# An antibody Fv against LolB, substitution by substitution

The starting design is an antibody Fv that sits over an exposed loop of its target, the lipoprotein insertase outer membrane protein LolB from an unclassified Acidovorax. All structures and binding effects here are computed, so however plausible, they remain predictions.

Target: MSPWNRRALCQAGLYALSSVWLVGCAQPQSRSAHTPSTGPWSGRIHLRVDDPDAPRSFAALFDLQGSADNGRLELSTPLGTLLARLQWSVGEASIETAQERRSAATLSALLREVTGEALPIDALFDWLSGVPTLAGGWQADLQQLDEGRLSATRTQPPPAAMLRILLNP

Starting design: VH: EVKLVESGGGLVQPGGSLKLSCAASGITFSSYNMSWVRQTPEKRLEWVAYINKDSSEIYYPDTVKGRFTISRDNAKNSLYLQMSSLRSEDTAMYYCARLGMDMRKDGDSNVWGAGTTVTVSS VL: DIQMTQSPSSLSASLGGKVTITCKASQDVYPVVAWYQHKPGKGPRLLIQYASKPLPDIPSRFTGSGSGRDYSFSISNLEPEDIAIYYCLQDYYLTTFGGGTQLEIK

The two are predicted to dock like this:
Amino acid sequence: MSPWNRRALCQAGLYALSSVWLVGCAQPQSRSAHTPSTGPWSGRIHLRVDDPDAPRSFAALFDLQGSADNGRLELSTPLGTLLARLQWSVGEASIETAQERRSAATLSALLREVTGEALPIDALFDWLSGVPTLAGGWQADLQQLDEGRLSATRTQPPPAAMLRILLNP
Amino acid sequence: EVKLVESGGGLVQPGGSLKLSCAASGITFSSYNMSWVRQTPEKRLEWVAYINKDSSEIYYPDTVKGRFTISRDNAKNSLYLQMSSLRSEDTAMYYCARLGMDMRKDGDSNVWGAGTTVTVSS
Amino acid sequence: DIQMTQSPSSLSASLGGKVTITCKASQDVYPVVAWYQHKPGKGPRLLIQYASKPLPDIPSRFTGSGSGRDYSFSISNLEPEDIAIYYCLQDYYLTTFGGGTQLEIK
Repeated sequence: MSPWNRRALCQAGLYALSSVWLVGCAQPQSRSAHTPSTGPWSGRIHLRVDDPDAPRSFAALFDLQGSADNGRLELSTPLGTLLARLQWSVGEASIETAQERRSAATLSALLREVTGEALPIDALFDWLSGVPTLAGGWQADLQQLDEGRLSATRTQPPPAAMLRILLNP
Repeated sequence: EVKLVESGGGLVQPGGSLKLSCAASGITFSSYNMSWVRQTPEKRLEWVAYINKDSSEIYYPDTVKGRFTISRDNAKNSLYLQMSSLRSEDTAMYYCARLGMDMRKDGDSNVWGAGTTVTVSS
Repeated sequence: DIQMTQSPSSLSASLGGKVTITCKASQDVYPVVAWYQHKPGKGPRLLIQYASKPLPDIPSRFTGSGSGRDYSFSISNLEPEDIAIYYCLQDYYLTTFGGGTQLEIK
């Protein structure tokens, strides 16, 4: 895939976690609710949509600030070329790219128009704060969040999708 | 006004090492992401290293990964390329440069130095 | 790596004429493409970013277009100072350059 994915250690850690899964069936409840963090967060984001007729994948560096109600997201290439800038507040969301500028009433509506996916923004901010909120068919895996890794999958409705985030230290 | 000056090129044998430097003036160097790009004798351009403004993001193509190390010293307005295990195909003119595209900035020039020559031969 | 296949490798044209150079990417690069001019003894000069967006000081006779995998760059009203090597590049994923086009003016 990309050079920044080559540093993933997937073998030994996965075996250890698999062994612990059988012992740890009584997993503790999610952590106490806190005010979601406002960031900033930065790192790498990868979205894959397993549509058999039109498979898609998207990878970028990201810089995210704010909350589900008011925030900003910048996406760039690994070598720093700006791809997109999103901004939102209550009642307003916008995206700017080199080719166009669009607006919508909400960030969710805007993302659906642009990407074809209804990403659950409240849940994303919860996931980044360590809360594994279920939303919209998406289920997060936060087991490696303290190592800066977050993944989420949606198997229903089709097509299946996967989101992965690698946070900068 | 903005100037990038490379130095440190020369003749070196295969397997040898060389450190290139780039001195910046006329800009706030610590605000810029920087690259090294080389031009081969066949006039092909190849990107060979990238470092962002605070050194938290560093990238290399597979052709030089493990042999080249980019670094910067923002207090000295300087960019460096440490090259090791040099090969004949590394023979080129080496430029330090500010690369990347930004739709928000219309006045910042894309800036390159005039280059420094590295020749790797027996 | 994303390969940029640039054509032609060289061309010759008359003063006042027009030339077109093309680049084909090995995959979609979401117009993250730039065009550079390189003259001997100087560093390359950025002319066009995002496939079609010239920098403010670039004469309007330099134009770029394209999307997906197919990109083109044109110089109209050719002048003697346009003698140079021209390069495309992509920066969607880890910058790579086209092979270059040497322009001569007869």

Numbering is sequential along each chain. Antibody residues are marked heavy or light; all others belong to the target.

The loop runs from Thr77 to Leu82. Heavy Trp47, Tyr50 and Tyr59 surround Leu79, light Asp91 hydrogen-bonds to Thr77 and Thr81, and heavy Met101 and light Tyr50 bond to the backbone of Leu82. Salt bridges to Arg44 and Glu74 flank this core. Each trial modifies the incumbent, the best design so far.

## The CDR3 loops and their neighbours

Is heavy Asp102Val + light Asp91Glu + light Tyr92Gln tolerated without loss of affinity? Heavy Asp102 grazes Leu82, light Asp91 holds both threonines, and light Tyr92 brushes Ala59, Thr77 and Pro78.

No, predicted affinity is lost. The pose shifts, heavy Val102 loses touch, and light Gln92 meets Gln11. Light Glu91 keeps its backbone bond to Thr77 but drops the other, perhaps because glutamate is too long.

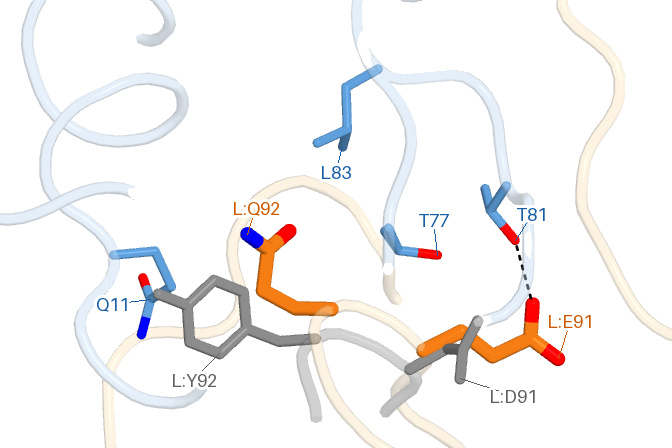
Light Tyr92Gln and Asp91Glu near Gln11, Thr77, Thr81 and Leu83, with the old binder laid onto the new pose (old side chains gray, new ones orange, target residues blue). In every panel, a dashed line is a polar contact in that particular model; the description keeps to bonds found in a majority of the models.

Does heavy Tyr32Thr + heavy Arg104Met + light Tyr92Arg hurt binding? Heavy Tyr32 has no steady contact, light Tyr92 only marginal ones, and heavy Arg104 pairs with Glu74 while lying near the like-charged Arg85.

No, it helps predicted binding, and this becomes the incumbent. Heavy Thr32 stays clear, and heavy Met104 packs against Leu82, Arg85 and Glu96. Light Arg92 bonds to the Ala59 backbone and lies against Leu83, a plausible use of its polar tip and long aliphatic stem.

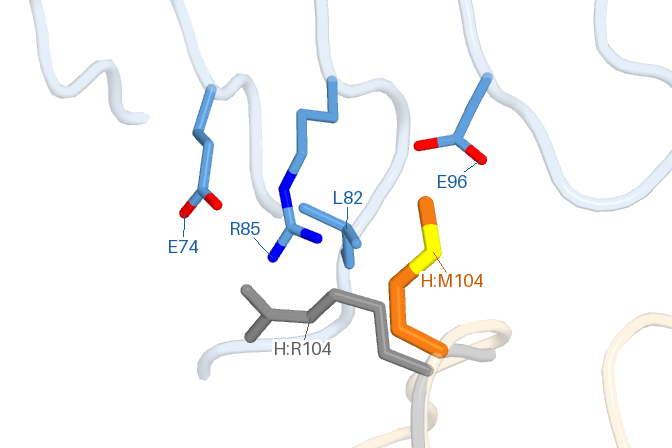
Heavy Arg104Met among Glu74, Leu82, Arg85 and Glu96.

Would light Tyr30Gln + light Asp91Tyr + light Arg92Val make a weaker binder? Light Tyr30 has no steady partner, while the other two hold the threonines, Ala59 and Leu83.

Yes, much weaker in prediction, with no reliable pose. Exchanging two neighbouring hydrogen-bonding side chains for a bulky ring and a short branch probably undermines the grip.

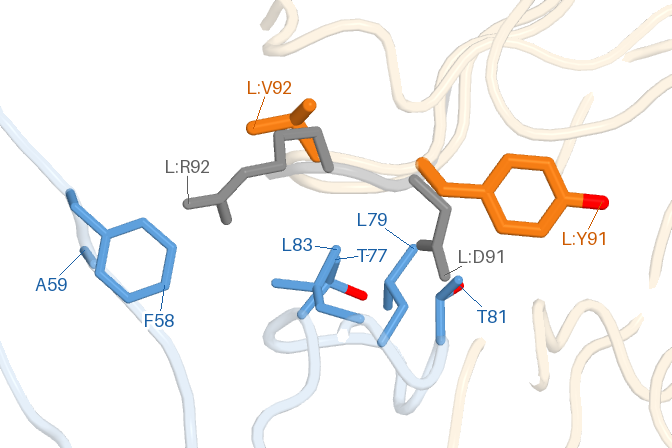
Light Asp91Tyr and Arg92Val near Ala59, Thr77, Thr81 and Leu83.

Does heavy Ser35Glu + heavy Ser56Gln + light Leu94Ala gain or lose affinity? The old residues only skim the target: heavy Ser35 at Leu79, heavy Ser56 at Asn168, light Leu94 at Pro78 and Leu79.

It loses a great deal of predicted affinity, and the model cannot place it confidently. Such faint contacts explain little, though a new charge beside hydrophobic Leu79 could be costly.

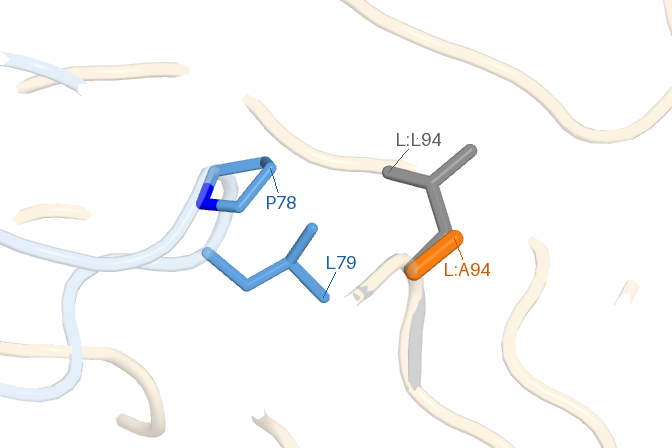
Light Leu94Ala beside Pro78 and Leu79, with the variant laid onto the earlier pose.

## Light CDR1 and CDR2

With light Tyr50Met + light Arg92Ser, does the binder become less sticky? Light Tyr50 rests on Thr81 and Ala98 and bonds to the Leu82 backbone; light Arg92 holds Ala59 and Leu83.

Yes, far less sticky by prediction, and its placement is uncertain. Methionine lacks the ring and hydroxyl, and serine probably lacks the reach.

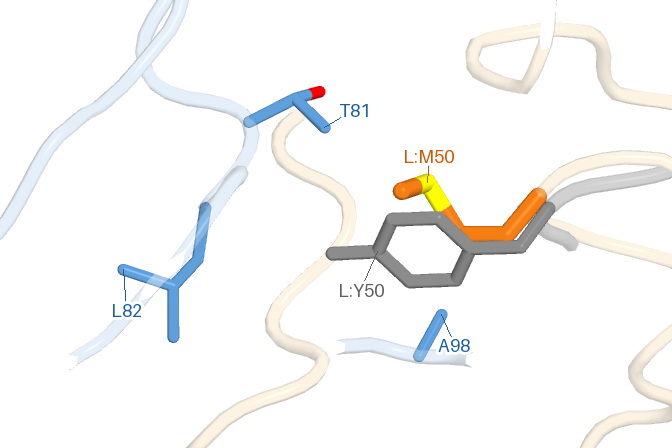
Light Tyr50Met beside Thr81, Leu82 and Ala98, with the variant laid onto the earlier pose.

Is light Tyr50Phe + light Arg92Asn, which alters those same contacts, tolerated?

No, predicted affinity falls sharply, with no convincing pose. Keeping the ring does not rescue this pair, but the missing hydroxyl cannot be separated from the missing arginine.

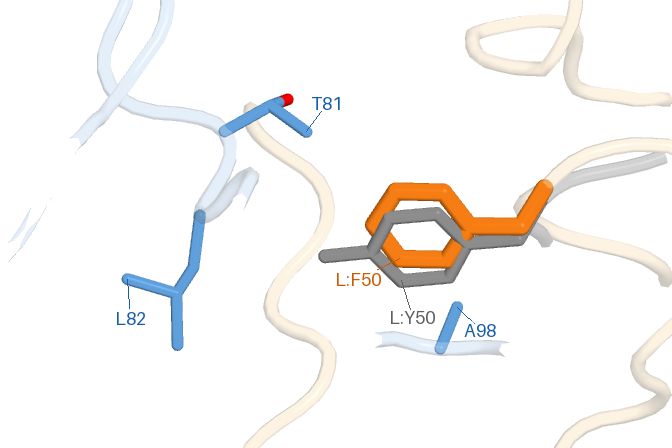
Light Tyr50Phe beside Thr81, Leu82 and Ala98, with the variant laid onto the earlier pose.

Does light Tyr30Glu + light Val32Gln hurt binding? Of the old residues, only light Val32 makes steady contact, against Thr81.

Yes, it badly hurts predicted binding, and no dependable complex emerges. A longer, polar glutamine may fit poorly where compact valine sat, though the added charge could also matter.

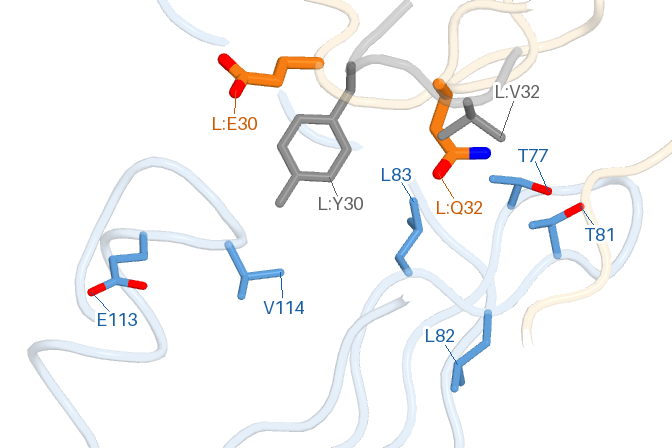
Light Val32Gln and Tyr30Glu with Thr77, Thr81, Leu83 and Glu113.

Might light Tyr30Val + light Tyr50Asp weaken the binder? The first tyrosine has no regular partner; the second touches Thr81, Leu82 and Ala98.

Yes, it is predicted to be far weaker, with the pose unresolved. Light Arg92 is intact this time, which strengthens the suspicion that light Tyr50 matters in itself.

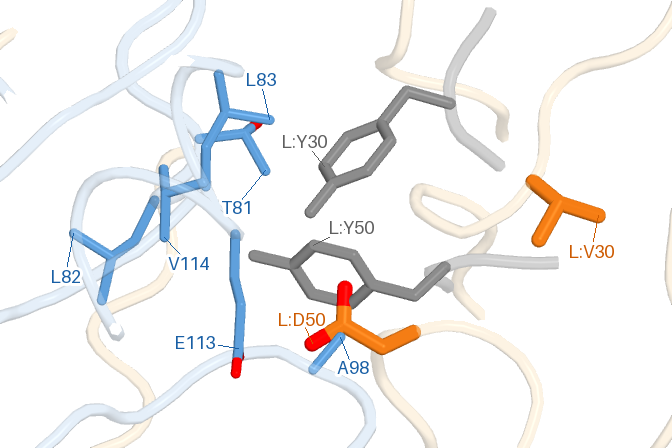
Light Tyr50Asp and Tyr30Val with Thr81, Leu82, Leu83 and Ala98.

## The rim around the loop

Does heavy Met104Arg + light Lys53Arg gain or lose affinity? Heavy Met104 lies against Leu82, Arg85 and Glu96, and light Lys53 bonds to the Ala98 backbone.

It gains predicted affinity and becomes the incumbent. Heavy Arg104 recovers the Glu74 salt bridge, still near Arg85, while light Arg53 keeps the lysine's contacts. Either could contribute, and the reversion suggests that methionine was not behind the earlier gain.

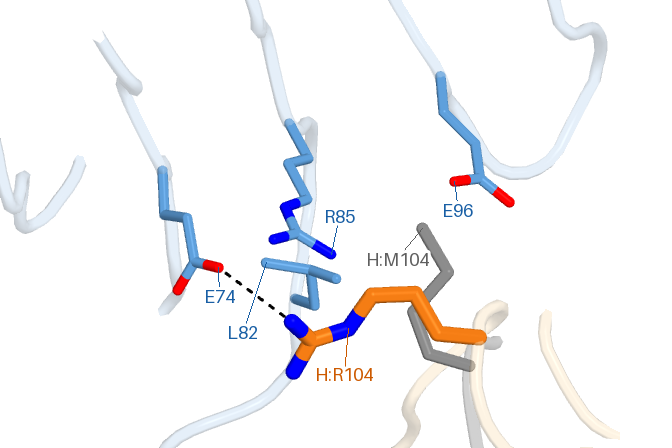
Heavy Met104Arg among Glu74, Leu82, Arg85 and Glu96.

Does heavy Glu57Tyr + heavy Ser109Phe + light Thr95Tyr leave the binder less sticky? Heavy Glu57 forms a salt bridge with Arg44, heavy Ser109 has no steady contact, and light Thr95 grazes Leu79.

No, it is predicted to be stickier, and all three substitutions carry forward. Heavy Tyr57 packs against Arg44 and Leu61 and bonds to Asn168; light Tyr95 covers Leu79; heavy Phe109 stays clear. Heavy Trp47 leaves Leu79, but heavy Tyr50 gains a bond to its backbone, and light Val32 reaches Thr77 and Leu83. Broader packing seems to outweigh the lost salt bridge.

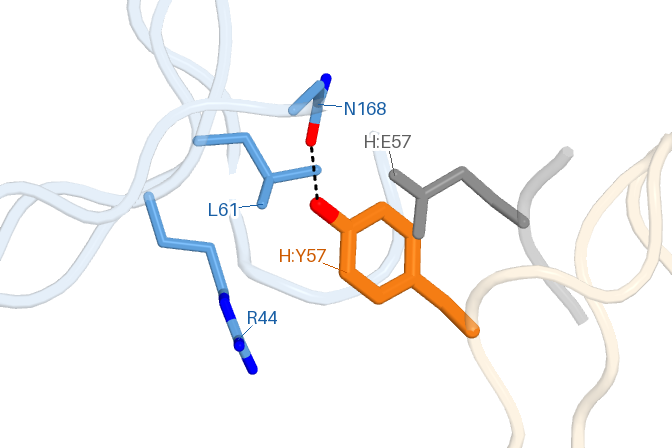
Heavy Glu57Tyr beside Arg44, Leu61 and Asn168.

## Light CDR3 and the contacts around it

Is light Arg53Lys + light Asp91Ser + light Arg92Lys tolerated? Light Arg53 now just brushes Ala98, light Asp91 holds the threonines, and light Arg92 spans Ala59 and Leu83.

No, much predicted affinity is lost, and the pose becomes doubtful. Both lysines preserve charge, but the arginines' shape or the aspartate's hydrogen bonds may be what counts.

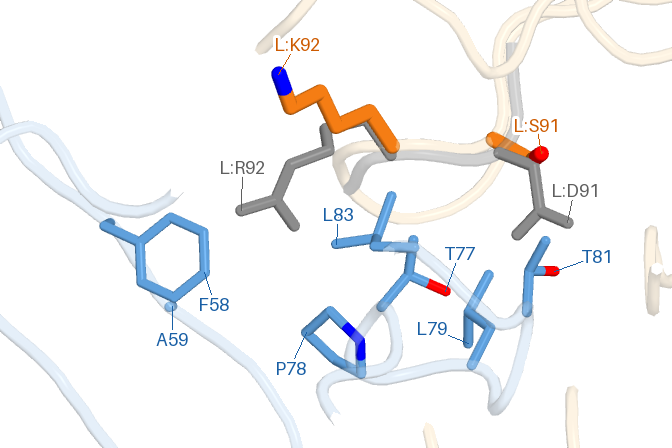
Light Asp91Ser and Arg92Lys near Ala59, Thr77, Thr81 and Leu83.

Does heavy Met101Gln + heavy Arg104Asp + light Arg92Gln hurt binding? Heavy Met101 rests on Thr81, heavy Arg104 now lies against Arg85, and light Arg92 retains its usual partners.

Yes, it hurts predicted binding, even though heavy Asp104 forms a salt bridge with Arg85. Heavy Gln101 hardly reaches Thr81, and light Gln92 loses Ala59 and only skims Leu83. One favourable charge pair apparently cannot repay those losses.

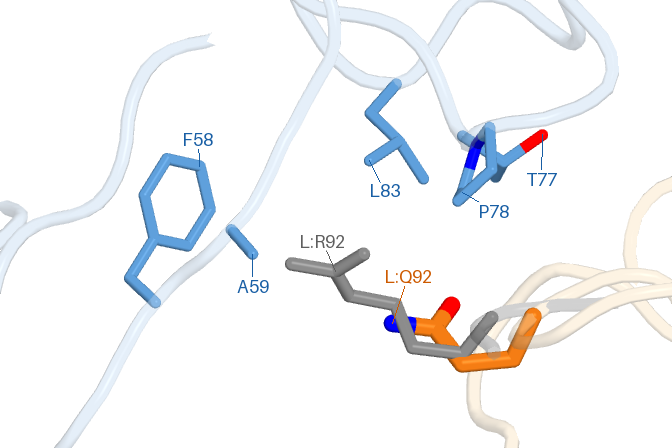
Light Arg92Gln near Ala59, Thr77, Pro78 and Leu83.

Would heavy Met101Leu + heavy Met103Phe + light Arg92Tyr make a weaker binder? Heavy Met101 touches Thr81, heavy Met103 nestles among Leu82, Glu96, Thr97 and Ala98, and light Arg92 holds Ala59 and Leu83.

Yes, weaker in prediction. Both heavy replacements keep their packing, and heavy Leu101 adds backbone bonds. Light Tyr92, however, abandons both partners for Phe58, while light Val32 loses Thr77 and Leu83. The light chain is the likelier cause.

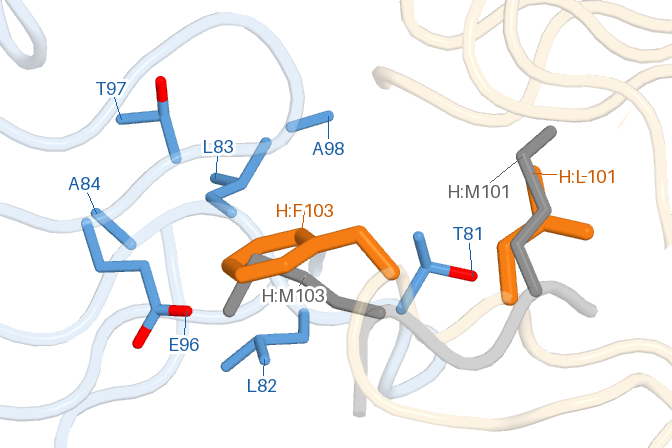
Heavy Met103Phe and Met101Leu with Thr81, Leu82, Glu96, Thr97 and Ala98.

Does light Tyr30Phe + light Arg53Lys + light Arg92Tyr gain or lose affinity? Light Tyr30 now leans on Gln99, light Arg53 grazes Ala98, and light Arg92 bridges Ala59 and Leu83.

It loses predicted affinity. Light Phe30 moves to Phe58, and light Lys53 stays marginal. Light Tyr92 does bond to the Ala59 backbone, but neither it nor light Val32 packs against Leu83, suggesting that this bond alone is insufficient.

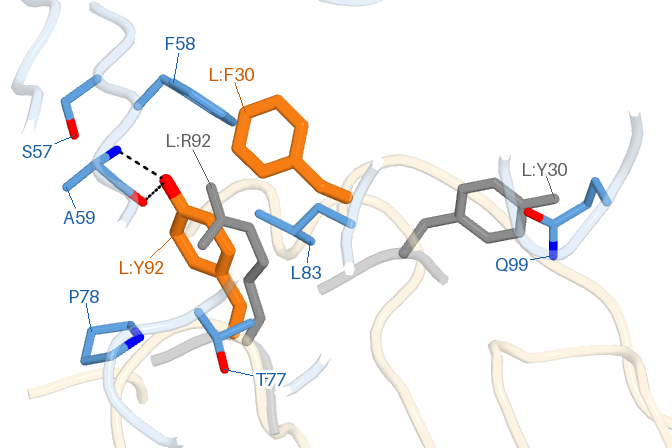
Light Arg92Tyr and Tyr30Phe near Phe58, Ala59, Leu83 and Gln99.

With heavy Tyr59Trp + light Arg92Lys + light Tyr95Phe, is the binder less sticky? Both tyrosines press on Leu79, and light Arg92 holds Ala59 and Leu83.

Yes, far less sticky by prediction. The new rings still cover Leu79, but light Lys92 merely brushes Thr77 and Pro78, and light Val32 again loses Leu83. Positive charge alone seems unable to replace arginine.

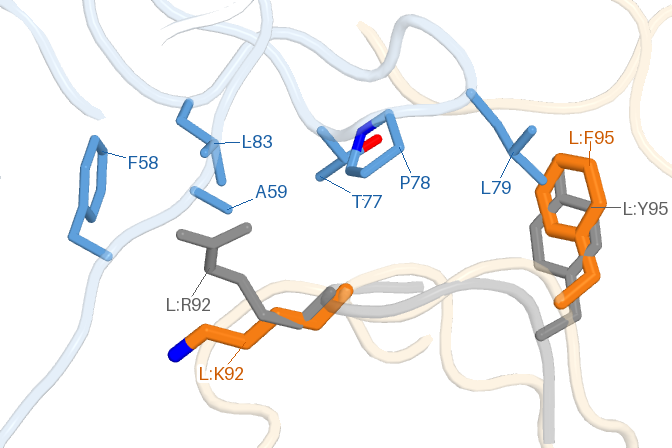
Light Arg92Lys and Tyr95Phe near Ala59, Thr77, Pro78, Leu79 and Leu83.

Is heavy Arg104Gly + light Pro31Leu + light Leu94Phe tolerated? Heavy Arg104 touches Arg85, light Pro31 skims Leu83 and Gln99, and light Leu94 now packs against Leu79.

No, predicted affinity drops steeply and the pose shifts. Heavy Gly104 and light Leu31 make no steady contact, and light Phe94 only grazes Arg72. Crowding near Leu79 or altered loop shapes could be responsible.

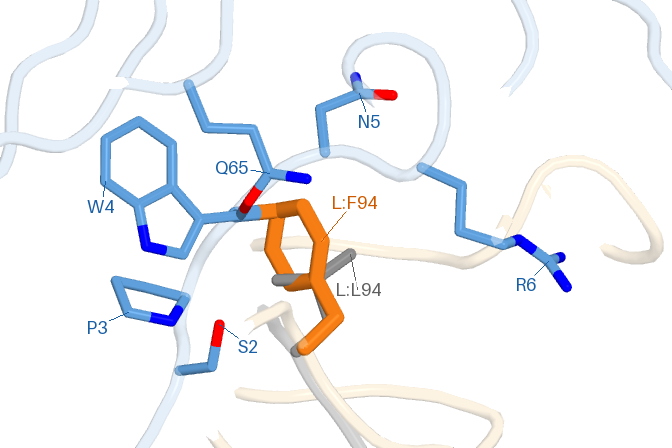
Light Leu94Phe with Ser2, Pro3, Trp4, Asn5, Arg6 and Gln65, with the old binder laid onto the new pose.

## The whole interface

The best design carries heavy Tyr32Thr + Glu57Tyr + Ser109Phe and light Lys53Arg + Tyr92Arg + Thr95Tyr. It has a confidently modelled interface and is predicted to bind far better than the start.

Final design: VH: EVKLVESGGGLVQPGGSLKLSCAASGITFSSTNMSWVRQTPEKRLEWVAYINKDSSYIYYPDTVKGRFTISRDNAKNSLYLQMSSLRSEDTAMYYCARLGMDMRKDGDFNVWGAGTTVTVSS VL: DIQMTQSPSSLSASLGGKVTITCKASQDVYPVVAWYQHKPGKGPRLLIQYASRPLPDIPSRFTGSGSGRDYSFSISNLEPEDIAIYYCLQDRYLYTFGGGTQLEIK

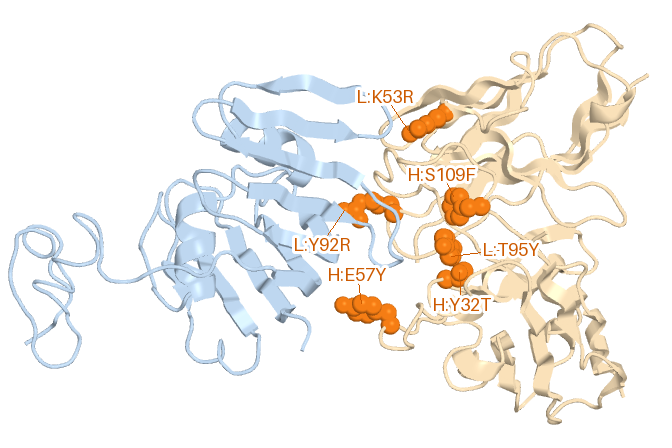
The final complex, with the target pale blue, the binder pale orange, and side chains that differ from the start as orange spheres.

No substitution was tested alone, so individual credit is inferred. The predictions favor enclosing Leu79 with aromatic and aliphatic side chains: heavy Tyr50 and Tyr59, and light Leu94 and Tyr95. Along the rest of the loop they favor a short hydrogen-bonding aspartate at light 91, a compact valine at light 32, tyrosine at light 50, and hydrophobic residues at heavy 101 and 103.

On the adjoining strands, they favor tyrosine at heavy 57 and, most consistently, arginine at light 92, which reaches both the Ala59 backbone and Leu83. Every variant replacing that arginine fares worse, including those with lysine. The models also argue against adding charge beside Leu79, removing the ring at light 50, or giving up packing and backbone bonds for a salt bridge at the rim.